# Shaping a minibinder for ATP synthase subunit delta

The surface this binder covers on Agrilactobacillus ATP synthase subunit delta is mostly helical: a hydrophobic patch with charged and polar side chains around its rim. The binder, 71 residues long, lays its first helix across that patch.

Target sequence: MALDKFTIGRRYANALFELAESKQALDDTYQELLGIRQIFTENKDLGNVLTDMRLSLAEKKPIIDSLKQQFSPLMQTFLQMVFDYKRMNDILFMVDYFEAMYDKQNKIIRAEVTTAVALNAAQQEKLSAQIAQRFGASHVQITSTVDPDIIGGVIVHASDKVIDGSIKTRLTRIKALLLNR

Starting binder: NSNKTPKEQLLEMLENALELAQIRYKLLEKLLKEVEGDGDDEEMAEELREEMKKVKKRIKELKKAVKAVKQ

Folding the sequences together gives this model.
């Protein structure tokens, strides 16, 4: 029976997380995984190339060895295992699962924020504090998107929740109330 | 100037290999725990157990080699 990539990603990420935690290396390991995410995002075919059975080991070995060189012994060993078991095309799911566990342990909330105009630094700081208070987080990582179509206000996506404080939504509600009089 | 002797180079290589093998064993151990916990992939569990046996044997041989070089 073939296992889905989410199950495989979870298993490998849990194993790495537990070992990194026992070695007091979670922060360093997470930073290395961010580097891995960047490499595989910028080279979208890399996971498929390293898993491709039509390429010989002699062709793939220089690639995996070059990738490993820049990382710690823990990460070199992890990458070699993922390669040996032909799961390199699932590496980004492994990073995502590790990140979720890392965030939970460190009380980090990642928020995608949509505004009508770009936020300045002071506005972003205030928004971060409000999101931290709302979600009980110690730290907030904001990714900002500008969408003038919301007219004003803020839409926040965090922890699978949406808080829609946009002017567009408020006007839509007022319009609906007026039409249903 | 900071060249290592052949004995020092060999010892460093063996200790690095031992470190990587020990890390691999621990990763395999935790991965096996995940697979056994799910309970739906006995083929993967058996592959992991076999690999752990090979790595454990390799660790024993690397420890012997390190001891021999230090003498």
């Amino acid at each position: 029976m073939a296992l889905d990539k989410f199950t495989i990603g979870r298993r490998y990420a849990n194993a790495l997380f537990e070992l990194a935690e026992s070695k007091q290396a979670l922060d360093d390991t997470y930073q290395e995984l961010l580097g891995i995410r960047q490499i595989f995002t910028e080279n979208k075919d890399l996971g498929n190339v390293l898993t491709d059975m039509r390429l010989s080991l002699a062709e793939k070995k220089p690639i995996i060895d070059s990738l490993k060189q820049q990382f710690s012994p823990l990460m070199q060993t992890f990458l070699q295992m993922v390669f040996d078991y032909k799961r390199m095309n699932d590496i980004l799911f492994m990073v995502d699962y590790f990140e979720a566990m890392y965030d939970k342990q460190n009380k980090i909330i990642r928020a995608e924020v949509t505004t009508a105009v770009a936020l300045n630094a002071a506005q972003q700081e205030k928004l971060s504090a409000q999101i931290a208070q709302r979600f009980g987080a110690s730290h907030v990582q904001i990714t900002s998107t500008v969408d003038p179509d919301i007219i004003g206000g803020v839409i926040v996506h965090a922890s699978d929740k949406v808080i829609d404080g946009s002017i567009k939504t408020r006007l839509t509600r007022i319009k609906a109330l007026l039409l249903n009089r | 100037n900071s060249n290592k002797t052949p004995k020092e180079q060999l010892l460093e290589m063996l200790e690095n290999a031992l470190e990587l093998a020990q890390i691999r064993y621990k990763l395999l151990e935790k991965l096996l725990k995940e697979v056994e916990g799910d309970g739906d992939d006995e083929e993967m569990a058996e592959e992991l157990r076999e690999e752990m046996k090979k790595v454990k044997k390799r660790i024993k041989e690397l420890k012997k080699a390190v001891k021999a070089v230090k003498q």

All structures and outcomes here come from computational prediction of the interface, not from measurement. Each variant is built on and compared with the reference, the best design up to that point. Replacements are always in the binder.

## The binder's ends and second helix

Q71G changes the binder's last residue, which has no lasting contact with the target. Would it make a poorer binder?

Prediction: No, about as good as before. Glycine makes no lasting contact either.

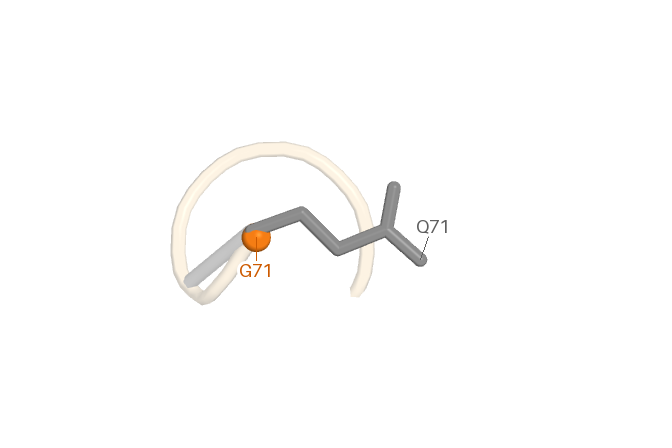
Q71G, with no target residue near enough to draw; close-ups show old side chains in gray, new ones in orange and target residues in blue. Each close-up shows one of several predicted models, with close polar atoms joined by dashes; the text counts only contacts that most of the models share.

T5S+V55T alters a loop residue and a second-helix residue, both off the interface. Is this variant better, worse or the same?

Prediction: The same. Both new side chains also stay clear of the target, which probably explains it.

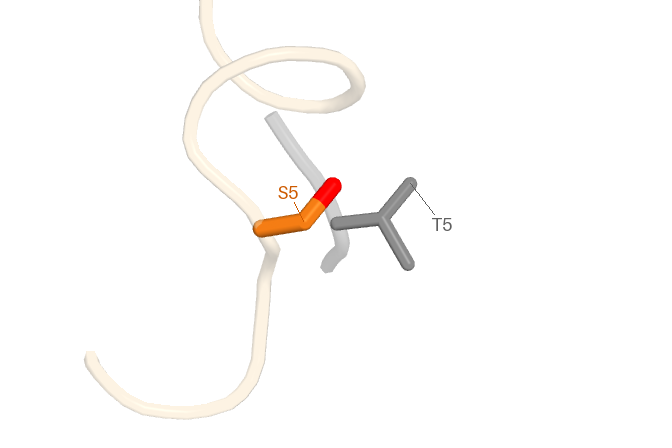
T5S, with no target residue close enough to show.

## Around the target's Arg11

In L31V+D38L, the outgoing leucine lies against target Arg11 and Tyr12, and the aspartate forms salt bridges with target Arg10 and Arg11. Is the variant a weaker or stronger partner?

Prediction: Much weaker, it appears. Val31 touches target Tyr12 and Met81, while Leu38 only grazes the arginines. Binder Asp41 also loses its salt bridge, and binder Leu27 some hydrophobic contact. Lost charge pairing and a shorter side chain could both contribute.

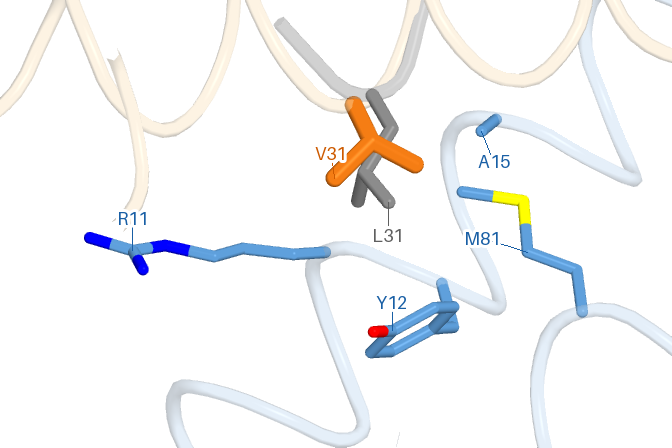
L31V beside target Arg11, Tyr12, Ala15 and Met81.

L31W+D41W replaces the same leucine, plus an aspartate that touches target Leu3 and pairs with Arg11. Is the binder worse afterwards?

Prediction: Yes, it binds far worse. The model cannot place it reliably, so contacts offer no explanation and neither tryptophan can be singled out.

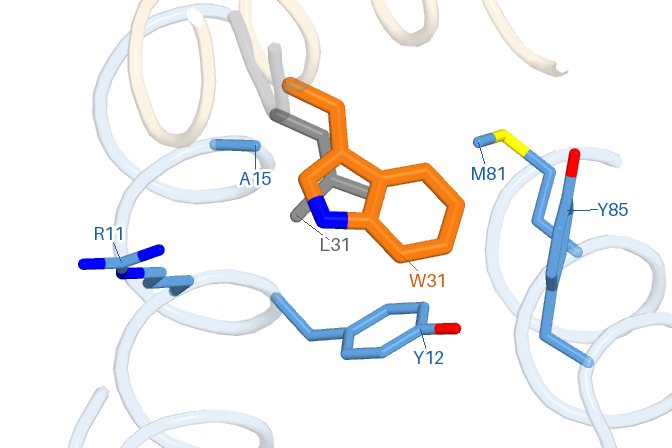
L31W among target Arg11, Tyr12, Ala15, Met81 and Tyr85.

V35I+L48I changes a valine resting on target Arg11 and a leucine resting on target Tyr85. Does it favour or disfavour binding?

Prediction: It does neither. Ile35 keeps the arginine contact. Ile48 only brushes Tyr85, but binder Leu28 and Met44 now meet that ring, perhaps compensating.

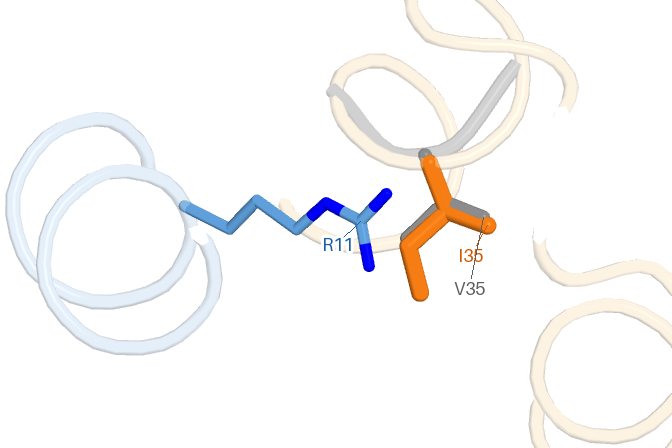
V35I next to target Arg11.

## Facing the target's Met81 and Asp84

Binder Arg24 lies along target Thr77 and Met81 and ends in a salt bridge to Asp84. Would you expect R24W to loosen the hold?

Prediction: Yes, it loosens greatly, and no dependable bound arrangement emerges. Tryptophan cannot form the salt bridge, which may matter in this design, though there are no contacts to check that against.

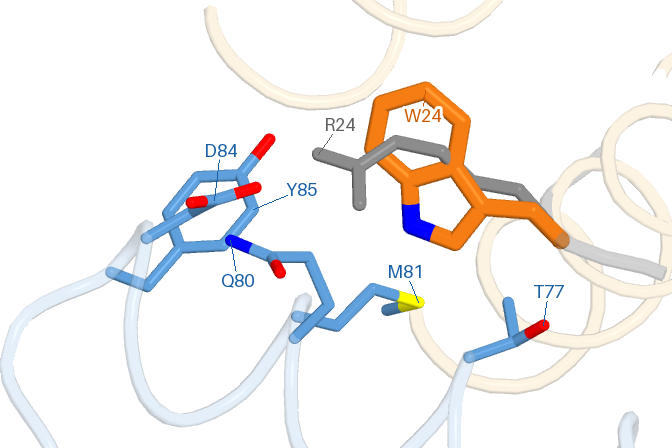
R24W, laid onto the reference's pose, near target Thr77, Met81 and Asp84.

Suppose that same arginine becomes a flexible, uncharged methionine, R24M. Would this be a poorer binder?

Prediction: Yes, a far poorer one. Met24 keeps target Thr77 and Met81 and adds Gln80, but the Asp84 bridge is gone. Here the added contact apparently fails to make up for the charge pair.

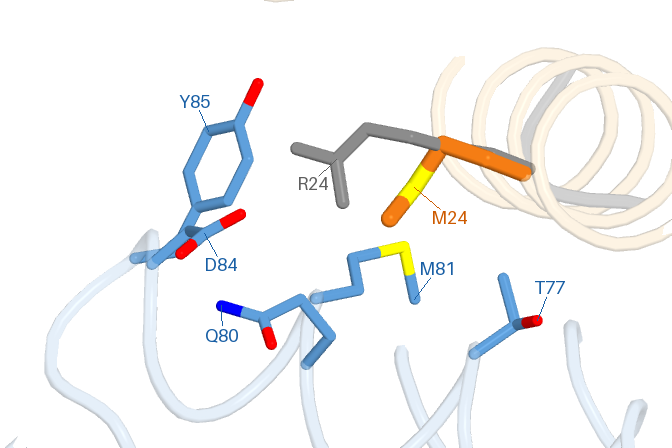
R24M with target Thr77, Gln80, Met81 and Asp84.

## Along the polar rim

K30M+D41Y replaces a lysine that lies over target Ala15 and Leu19 and pairs with Glu18, along with the aspartate at target Leu3 and Arg11. Better, worse or the same?

Prediction: Worse. Met30 retains only Ala15, while Tyr41 touches target Leu3, Ile8 and Arg11. Both original salt bridges vanish, as do those from binder Glu34 and Asp38 to target Arg10. A thinner charge network is a plausible cause.

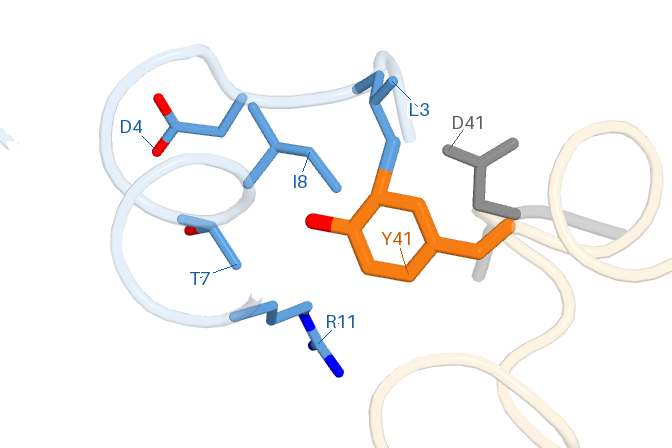
D41Y near target Leu3, Ile8 and Arg11.

R24F+M44A removes the arginine paired with target Asp84 and trims a methionine that skims target Arg11 and Tyr12. Is this a weaker or stronger partner?

Prediction: Far weaker, it appears, with no trustworthy placement. That resembles the earlier losses of Arg24, although M44A may share responsibility.

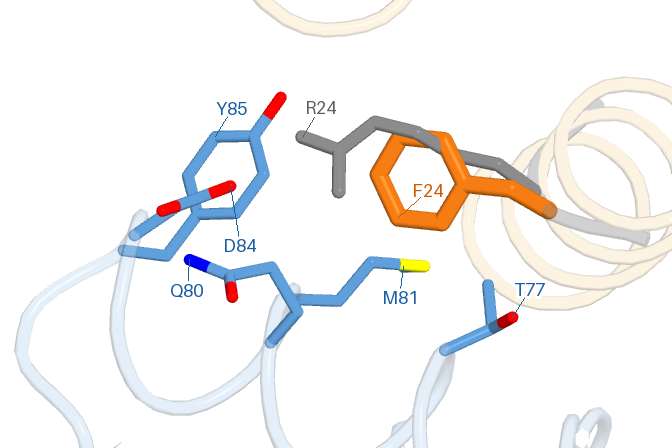
R24F, overlaid on the reference's pose, by target Thr77, Met81 and Asp84.

D38V+E51K changes the aspartate bridging target Arg10 and Arg11, and a glutamate just within reach of target Tyr85. Does the binder get worse?

Prediction: Yes, much worse, and its position becomes uncertain. Both replacements make the binder more positive, which may suit an arginine-bearing surface poorly.

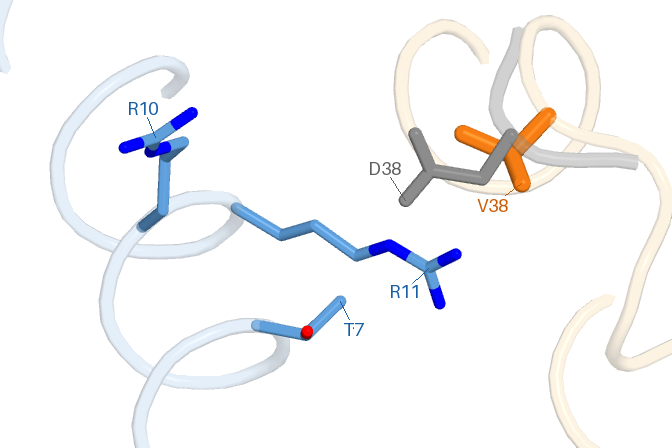
D38V beside target Thr7, Arg10 and Arg11.

K30M+D41A again replaces the binder's partners for target Glu18 and Arg11, this time with a small residue at 41. Does it favour or disfavour binding?

Prediction: It disfavours binding. Met30 touches target Ala15 and Glu18, and Ala41 keeps Leu3, but neither can pair with a charge. Binder Asp38 also loses target Arg10, and binder Asp40 loses Arg11. With similar results for small and large residues at 41, lost charges seem a likelier cause than size.

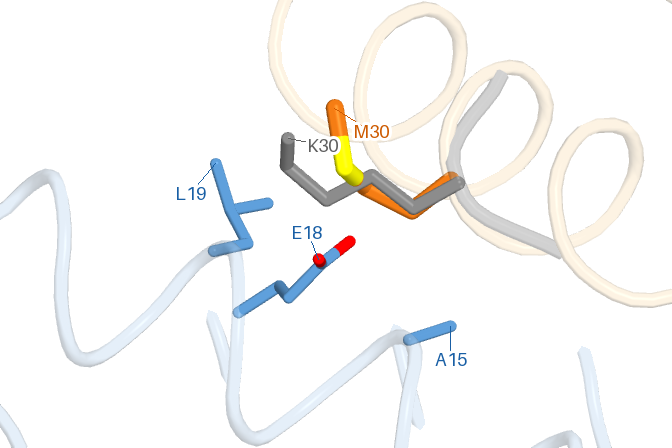
K30M with target Ala15, Glu18 and Leu19.

Binder Glu47 makes only glancing contact with target Tyr85. Would E47Y loosen the hold?

Prediction: No, the hold is essentially unchanged. Tyr47 settles against Tyr85, which also gains contact with binder Leu28 and hydrogen bonds to binder Arg24 and Glu51, but loses binder Leu48. The contacts do not explain why these gains bring no benefit.

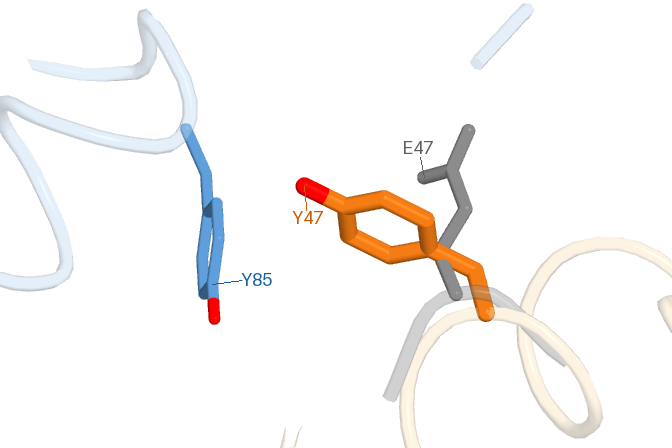
E47Y next to target Tyr85.

Suppose R24M+E34H were present, replacing the partner of target Asp84 and a glutamate that pairs with target Arg10 and hydrogen-bonds to Asn14, while sitting near the like-charged Glu18. Would the binder be poorer?

Prediction: Yes, far poorer, with no reliable docking. R24M alone already does badly, so this says little about His34.

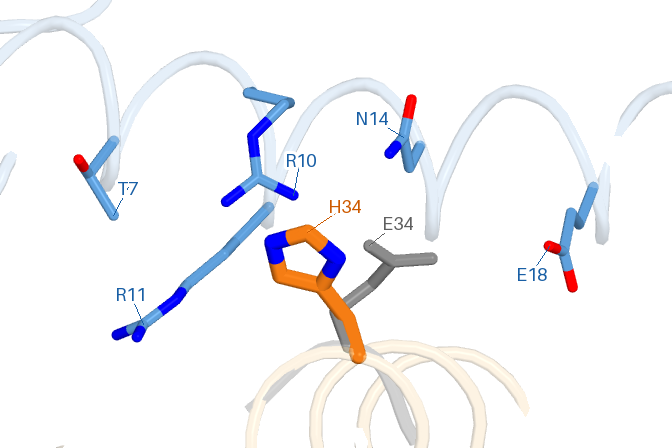
E34H, superimposed on the reference's pose, near target Arg10, Arg11, Asn14 and Glu18.

## From the target's Pro73 to Tyr85

L20H+L28T replaces two leucines, resting on target Pro73 and Met81 respectively. Is it better, worse or the same?

Prediction: Better, and it becomes the reference. His20 keeps Pro73 and adds a hydrogen bond to target Gln76. Thr28 only grazes Met81, which binder Leu31 now reaches. Histidine may suit this edge by combining a flat ring with a polar atom, but neither replacement is tested alone.

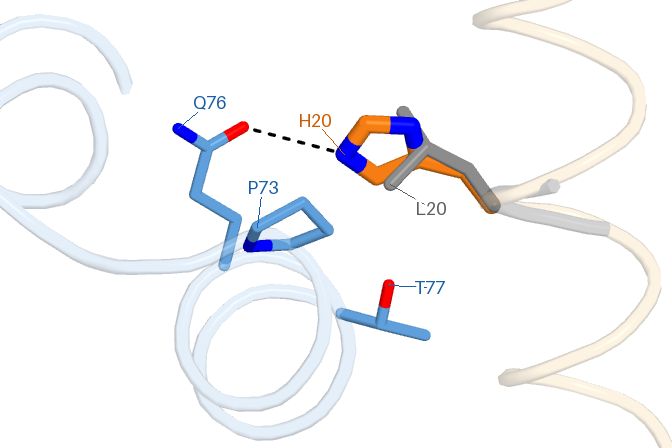
L20H beside target Pro73, Gln76 and Thr77.

Binder Met44 only skims target Arg11 and Tyr12. Added to L20H+L28T, does M44F give a weaker or stronger partner?

Prediction: Stronger, it appears, and this is the new reference. Phe44 lies against target Tyr85, and contact between the aromatic rings probably supplies the gain. It comes even though binder Val35 and the Asp41 salt bridge both let go of target Arg11.

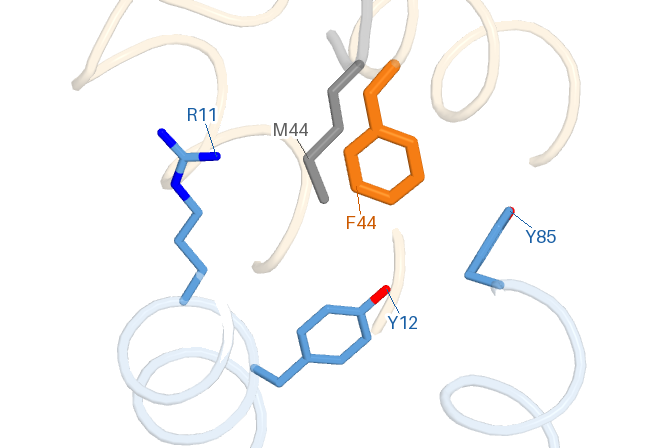
M44F with target Arg11, Tyr12 and Tyr85.

R24W+K26Q changes the arginine paired with target Asp84 and a lysine lying on target Leu19. Is the binder worse than the current reference?

Prediction: No, it binds about the same, and the reference stays. Trp24 covers target Thr77, Gln80, Met81 and Asp84, while Gln26 keeps Leu19 and hydrogen-bonds to target Lys23. R24W alone is very damaging in the starting design, so either K26Q or the replacements already adopted may make it tolerable.

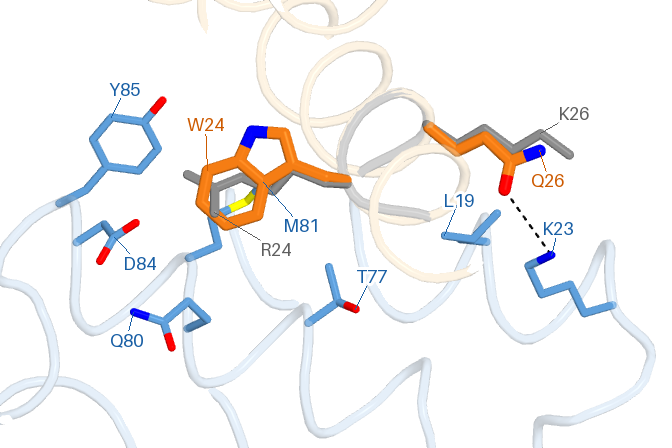
R24W+K26Q with target Leu19, Lys23, Thr77, Gln80, Met81 and Asp84.

## What this target wants

The best design carries L20H+L28T+M44F. It is predicted to bind far better than the starting binder, with a confidently modelled interface.

Final binder: NSNKTPKEQLLEMLENALEHAQIRYKLTEKLLKEVEGDGDDEEFAEELREEMKKVKKRIKELKKAVKAVKQ

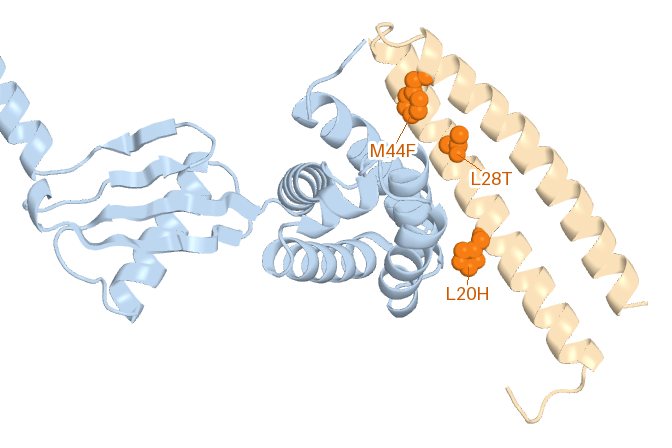
The final complex, with the target in pale blue, the binder in pale orange and side chains that differ from the start as orange spheres.

The predictions favor a hydrophobic centre held between charged edges. Binder Ile23, Leu27 and Leu31 cover a strip including target Tyr12, Leu16, Leu19, Thr77, Phe78 and Met81. The first two are never varied, and both variants that resize Leu31 do badly, though each has a second replacement.

At the rim, they favor acids at binder 34, 38 and 40 facing target Arg10 and Arg11, lysine at 30 for target Glu18, and arginine at 24 for target Asp84. Only the last is tested alone, and even it can give way to tryptophan in the improved design alongside K26Q.

The predicted gains come from phenylalanine at binder 44, against target Tyr85, and from histidine at 20, reaching target Gln76, together with threonine at 28. Position matters, since an aromatic at 47 meets the same tyrosine without benefit. Avoid trading the rim's salt bridges for hydrophobic side chains, and expect little from changes away from the interface.